Mutating a minibinder against a DUF4404 family protein

The target is a DUF4404 family protein from Acidimicrobiales.

Target sequence: MHPSERVRFAVETARAVLEDRLDPGDAAAAMALQLDQVVPQLRSDRDSVTRSESESVATTLRLLGEQVNDHGSGLPDPSAHAEIARILGRMAQSLR

Starting binder sequence: GYPNVEFKILEVESNGKNSANILMYSDDEAEKKAAFDDMVALVEERGIPFDPGVVSTPRPDGTRQRWYIVWLDAKYAEDVAETVRNA

Predicted starting complex, target first:
Amino acid sequence: MHPSERVRFAVETARAVLEDRLDPGDAAAAMALQLDQVVPQLRSDRDSVTRSESESVATTLRLLGEQVNDHGSGLPDPSAHAEIARILGRMAQSLR
Amino acid sequence: GYPNVEFKILEVESNGKNSANILMYSDDEAEKKAAFDDMVALVEERGIPFDPGVVSTPRPDGTRQRWYIVWLDAKYAEDVAETVRNA
């Protein structure tokens, strides 16, 4: 599967959490799988993506992570939201 | 079957394609591993493209919850999960 599809899946999964359509714990698990698969692919495919496109996607991932953290910050247990944000941050880091 | 394994299907549309994660969780590590192994064998036998995985996520008490996961095209997810659950 192409690494951009894995990143898009992660983005849509995180958005579903922000819209309360997915359980954050389940979403964190699904996104953790994508992180394990995508980081090596992004490093090897870096030359096939322009720096401008990579930076734009990385910015989007970081902003989305901040939104997920904010979404969880008022809850008794924000650990799943924090994990999702960490995963998004790791994906963004791999694009730079 | 696998009476102590929770099977959850998460479908997400991305780039015009529907994909699914079949999540397998249990406090019984041997039982969820067996369910996962049966699922992998089933999807391989049927020639279904998939990505398998074992991941962990944090719990509120600081311990980690471990999941076995199969990611595949959403059109296969219900049948695959049900077949393994009833095996």
């Amino acid at each position: 599967m192409h690494p951009s599809e894995r990143v898009r899946f992660a983005v849509e999964t995180a958005r579903a959490v922000l819209e309360d359509r997915l359980d954050p714990g389940d979403a964190a698990a699904a996104m953790a799988l994508q992180l394990d698969q995508v980081v090596p692919q992004l490093r090897s495919d870096r030359d096939s993506v322009t720096r401008s496109e990579s930076e734009s996607v990385a910015t989007t991932l970081r902003l989305l992570g901040e939104q997920v953290n904010d979404h969880g910050s008022g809850l008794p247990d924000p650990s799943a939201h924090a994990e999702i944000a960490r995963i998004l941050g790791r994906m963004a880091q791999s694009l730079r | 079957g696998y009476p102590n394994v929770e099977f959850k299907i998460l479908e997400v549309e991305s780039n015009g394609k529907n994909s699914a994660n079949i999540l397998m969780y249990s406090d019984d590590e041997a039982e969820k591993k067996a369910a996962f192994d049966d699922m992998v064998a089933l999807v391989e036998e049927r020639g279904i493209p998939f990505d398998p995985g074992v991941v962990s996520t944090p719990r509120p008490d600081g311990t980690r919850q471990r999941w076995y996961i199969v990611w595949l095209d959403a059109k296969y997810a219900e049948d695959v999960a049900e077949t393994v659950r009833n095996a």

All structures and changes in binding described here come from computation, not experiment.

Is L10K tolerated in the starting binder, the first baseline, without loss of affinity?

Prediction: No, modelled affinity falls. L10, on the binder's first strand, rests against target L22 and D26. A lysine might in principle pair with that aspartate, but the mutant cannot be placed reliably on the target. The likely cost is putting a charge where leucine supplied nonpolar packing, and L10 stays.

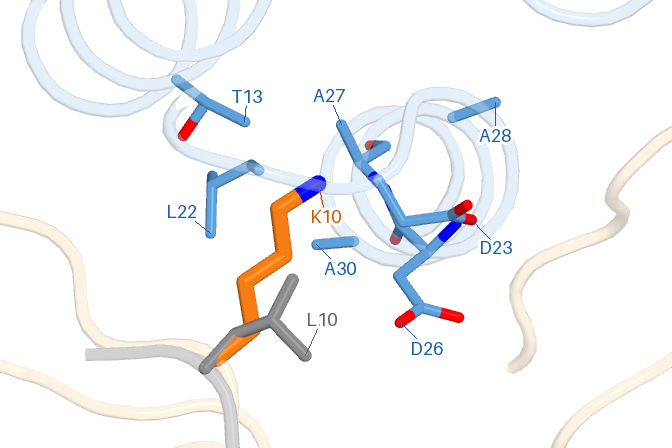
L10K on the baseline pose, with the old side chain gray, the new one orange and target residues, including L22 and D26, blue. Here and below, any dashes link polar atoms that lie close in one sampled model; the text follows the consensus of the predictions, so the two can differ.

In terms of binding, is the W71R mutant an improvement or a regression over the baseline?

Prediction: A regression. W71, on the binder's fourth strand, lies against target M1, R6, F9 and Q34. The arginine version yields no dependable complex. It gives up the aromatic ring and would bring a positive charge near target R6, so repulsion is a plausible cause. The mutation is dropped.

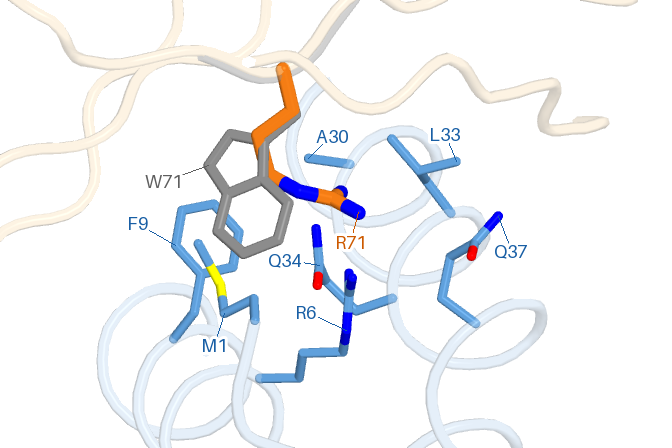
W71R laid onto the baseline pose, near target M1, R6, F9 and Q34.

Is complex formation with the target favoured or disfavoured by K8H?

Prediction: Favoured. K8, on the binder's first strand, touches target D26 and forms a salt bridge with it. Histidine keeps the packing and makes a hydrogen bond instead, while binder L10 gains contact with target A27 and binder S14 with target E12. The shorter, less flexible side chain may let the strand settle closer. K8H joins the baseline.

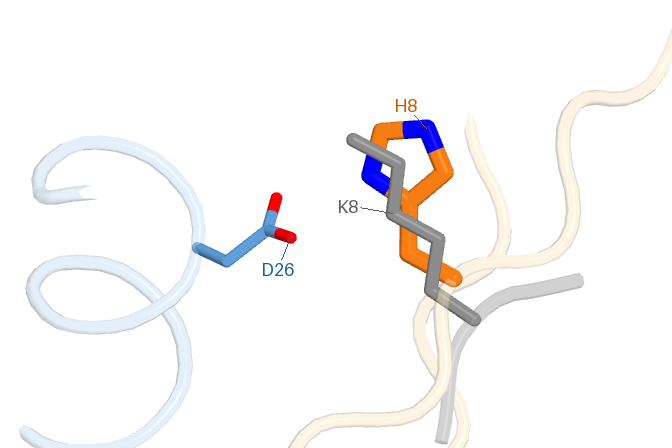
K8H beside target D26.

What would you expect if P52S were applied to the binder?

Prediction: Expect stronger binding, probably. Position 52, on the binder's third strand, only grazes target L33 and Q37 as either proline or serine, so the contacts do not explain the gain. Proline restricts the backbone and lacks an amide hydrogen, and serine may simply suit the strand better. P52S is carried forward.

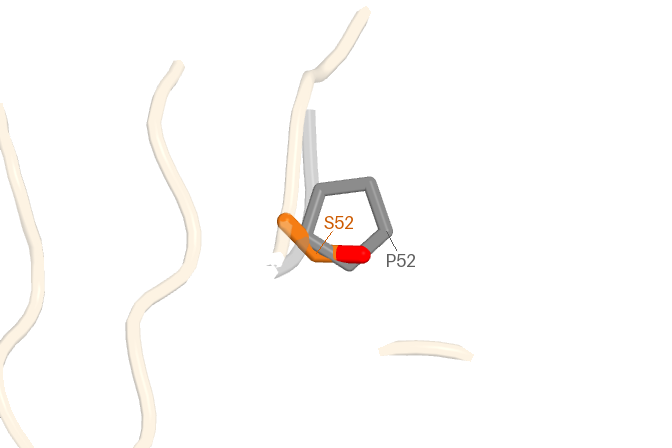
P52S, with no target residue near enough to be drawn.

Does I69L make the binder hold the target better?

Prediction: No, computed binding is far worse. I69, on the binder's fourth strand, sits against A29 and L33 of a target helix, and with leucine no convincing bound arrangement emerges. The two side chains match in size and are both hydrophobic, which points to shape. Isoleucine branches nearer the backbone, which favours strands and may fit this patch better. I69 is kept.

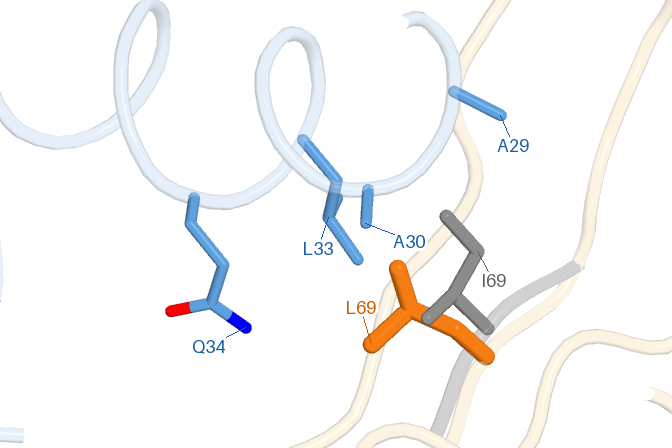
I69L with target A29, A30, L33 and Q34.

Can the binder take N15D/L23V without losing affinity?

Prediction: No, a large loss is expected. Binder N15, in a loop, lies against target R8 and hydrogen bonds to it, while binder L23, on the second strand, contacts target D26. The double mutant has no trustworthy pose. Aspartate could in principle suit the arginine, and valine may be too short to replace leucine, but the two effects cannot be separated. Neither mutation is retained.

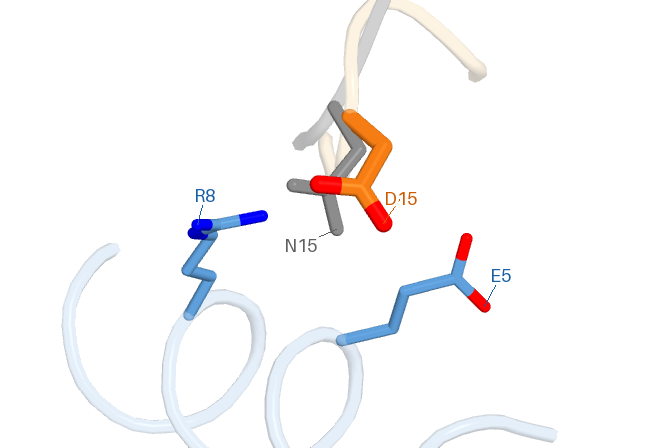
N15D laid onto the baseline pose, with target E5 and R8.

Is V55W a step forward or a step back for binding?

Prediction: A long step back. V55, on the binder's third strand, nestles against target A29, A32 and L33. A compact hydrophobic side chain suits this alanine-rich helix face, which allows a close approach. Tryptophan is probably too bulky for the space, and the mutant finds no reliable docking. The baseline keeps V55.

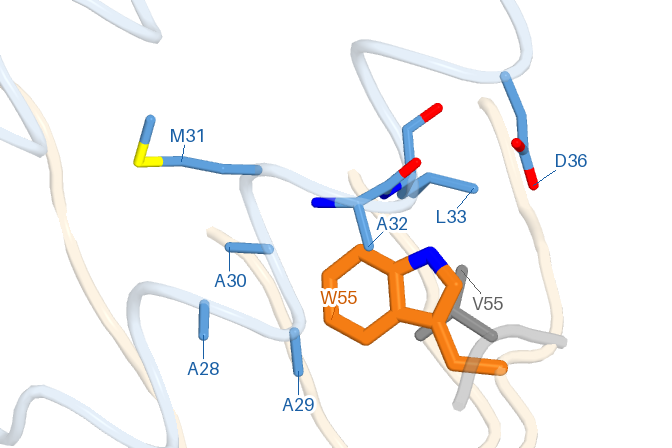
V55W overlaid on the baseline pose, near target A29, A32 and L33.

Does L23Y/D51I favour or disfavour formation of the complex?

Prediction: It strongly disfavours it. Binder L23 leans on target D26, and binder D51, on the third strand, makes a salt bridge with target R6 and touches Q37. Isoleucine cannot make that bridge, and tyrosine may crowd position 23. With two mutations and no credible model of the complex, either or both could be responsible. Both are set aside.

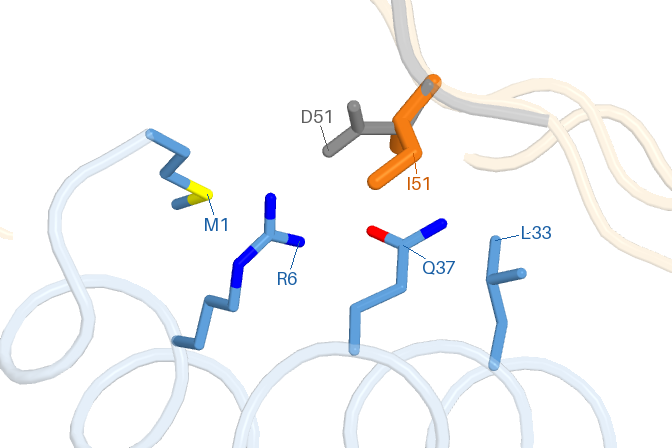
D51I overlaid on the baseline pose, with target M1, R6, L33 and Q37.

What should happen to binding if the baseline receives W71E?

Prediction: It probably strengthens. In this baseline, binder W71 rests on target M1 and F9. Glutamate trades those contacts for a salt bridge with target R6 and a hydrogen bond to target Q34. Elsewhere, binder L10 reaches target A30, and binder S14 leaves target E12. Since arginine fares worse than tryptophan here and glutamate better, complementing the target's positive charge seems to matter more than having a large ring. W71E enters the baseline.

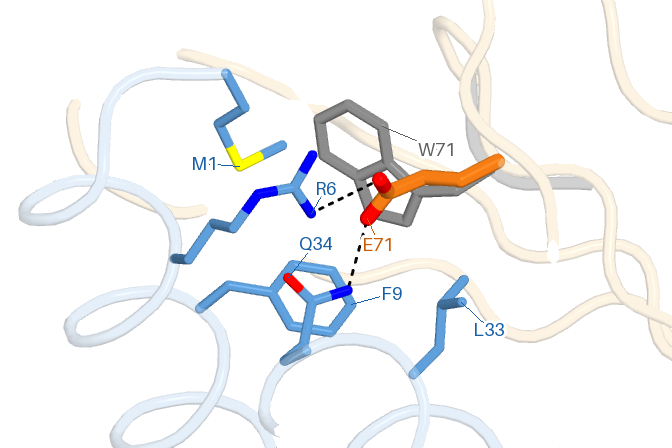
W71E among target M1, R6, F9, L33 and Q34.

Does T57M help the binder engage the target?

Prediction: No, it is expected to bind worse. On the binder's third strand, threonine and methionine both contact target A28 and A29. Binder W67 picks up target G25, but binder L10 loses target A30, and binder V12 loses target E12 and T13. The longer side chain may shift the sheet at the expense of the first strand. T57 stays.

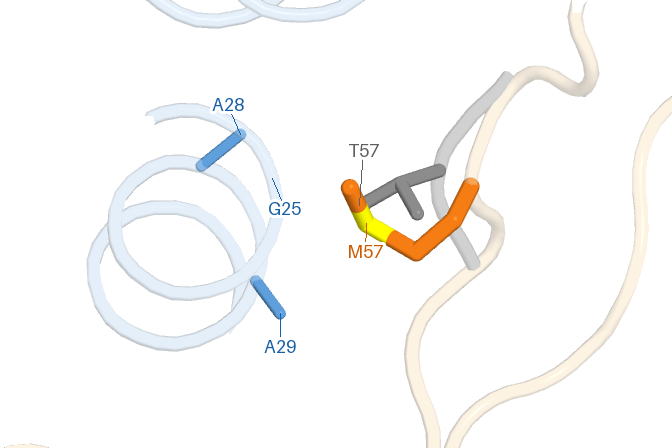
T57M with target G25, A28 and A29.

Is affinity preserved with V12S?

Prediction: No, computed affinity drops sharply. V12, on the binder's first strand, fits against target F9, E12 and T13. Serine is smaller and polar, so it would probably cover the phenylalanine ring poorly, and the mutant's position on the target becomes uncertain. The valine is retained.

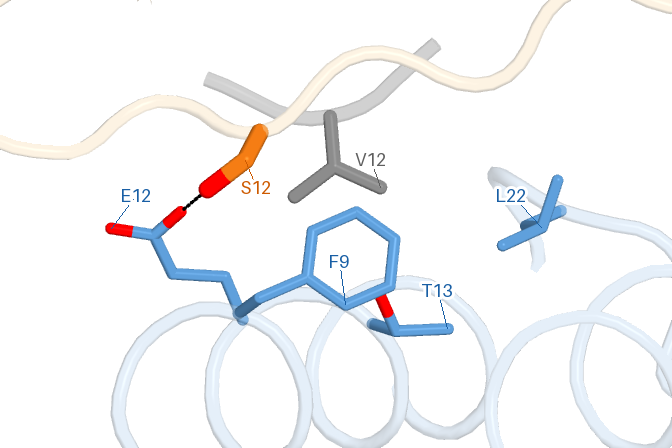
V12S placed on the baseline pose, with target F9, E12, T13 and L22.

Is E13R an improvement or a regression relative to the baseline?

Prediction: Neither; it performs on par. Position 13, on the binder's first strand, only brushes target E12 with either side chain. Reversing a charge near that glutamate might look useful, but neighbouring side chains in a strand point to opposite faces, and this one probably points away from the target. The baseline is unchanged.

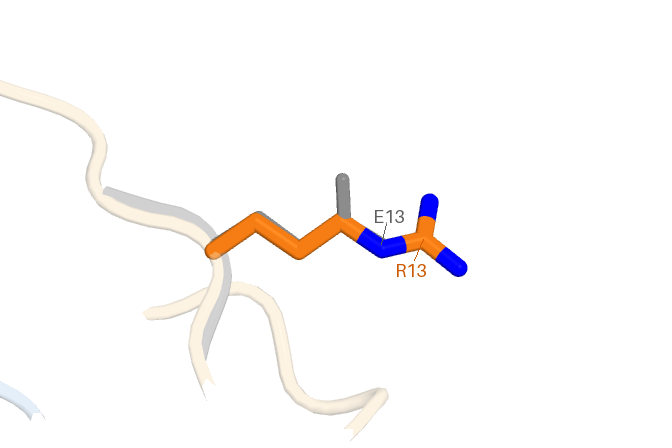
E13R, with no target residue close enough to appear.

Is complex formation helped or hindered by S14V?

Prediction: Helped. S14, on the binder's first strand, touches target R8, whereas valine meets target E5, R8 and F9. Binder L10 also reaches target F9, although binder K17 loses its salt bridge with target E5 and binder P58 its contact with target S79. Better nonpolar coverage around the phenylalanine, from a residue well suited to strands, appears to outweigh those losses. S14V is adopted.

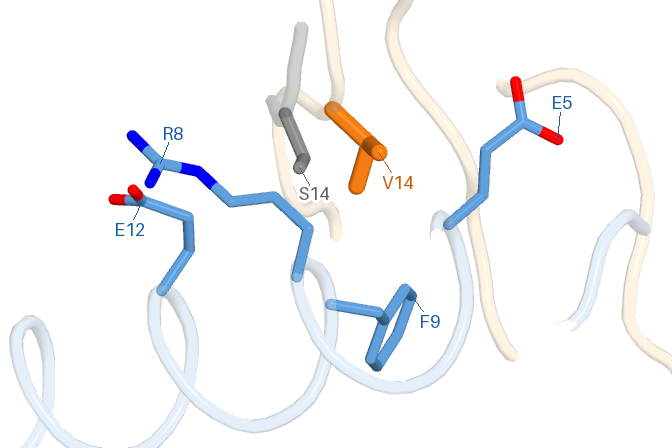
S14V beside target E5, R8, F9 and E12.

What would you expect from S19I/W67V?

Prediction: Expect tighter binding, most likely. Binder position 19, on the second strand, contacts target F9 before and after, as binder position 67, on the fourth, does target A29. Binder Y25 gains a hydrogen bond to target D26, binder P58 and E71 gain contact with target S79 and L33 respectively, and binder T57 loses target A28. Isoleucine may be a better partner for the aromatic ring, and valine may let the sheet sit closer, but neither can be credited alone. Both pass into the baseline.

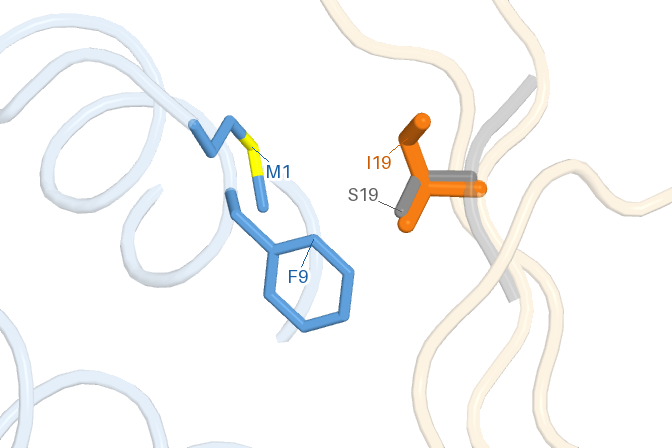
S19I with target M1 and F9.

Does V67I make the binder bind the target better?

Prediction: No, modelled binding stays about the same. Both side chains contact target A29 from the binder's fourth strand, and binder T57 regains target A28 without evident benefit. The site seems to accept either of these similar branched residues. V67 remains in the baseline.

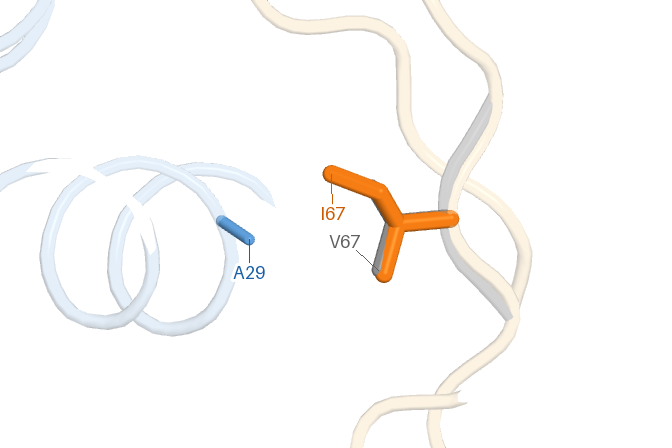
V67I next to target A29.

Is K17I tolerated without loss of affinity?

Prediction: Yes, with predicted affinity essentially unchanged. K17, on the binder's second strand, now only skims target E5, and isoleucine makes no lasting contact with the target. Binder P60 also loses contact with target D77. With the lysine's salt bridge already gone, there is probably little to lose at position 17. The mutation is not carried forward.

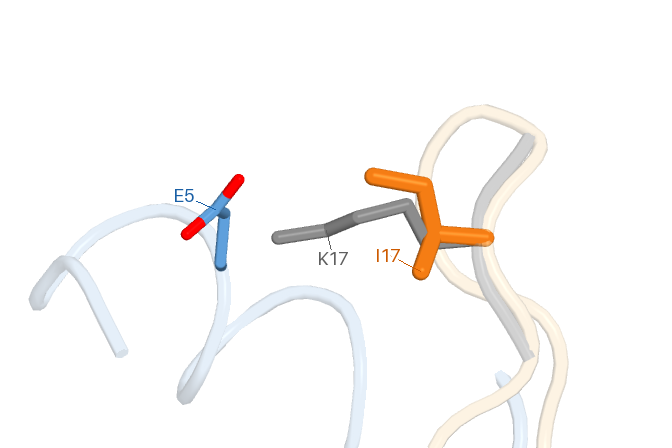
K17I near target E5.

The best design overall carries K8H/S14V/S19I/P52S/W67V/W71E. It is predicted to bind far better than the starting binder, and its interface is modelled with confidence.

Final binder sequence: GYPNVEFHILEVEVNGKNIANILMYSDDEAEKKAAFDDMVALVEERGIPFDSGVVSTPRPDGTRQRVYIVELDAKYAEDVAETVRNA

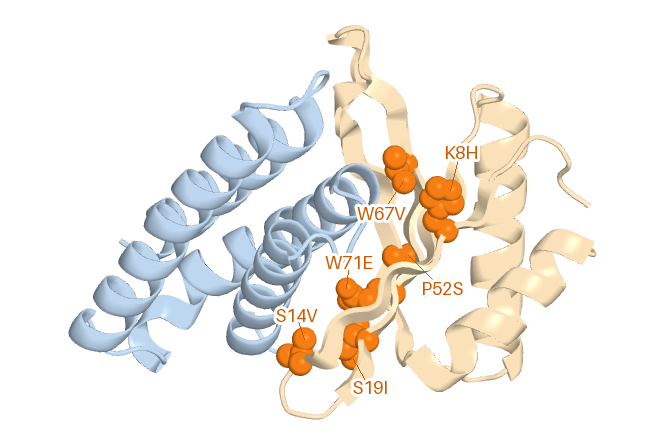
The whole final complex, with the target pale blue, the binder pale orange and the side chains that differ from the start as orange spheres.

For this target, the predictions favour a sheet that lays compact hydrophobic side chains against the target's helices. Binder L10, V12, V14 and I19 gather around target F9, while binder V55, V67 and I69 cover the patch formed by target A29, A32 and L33, with binder T57 alongside.

Around that core, they favour polar partners matched to the target. Binder D51 and E71 pair with target R6, binder H8 and Y25 hydrogen bond to target D26, and binder R64 pairs with target E83. Serine is preferred to proline at binder position 52, while the mutations tried at 13 and 17 make little difference.

The predictions argue against lysine at binder position 10, serine at 12, arginine at 71, bulkier residues such as tryptophan at 55 or methionine at 57, and even leucine in place of isoleucine at 69. Binder N15, L23 and D51 are safest left alone, though that evidence comes only from paired mutations.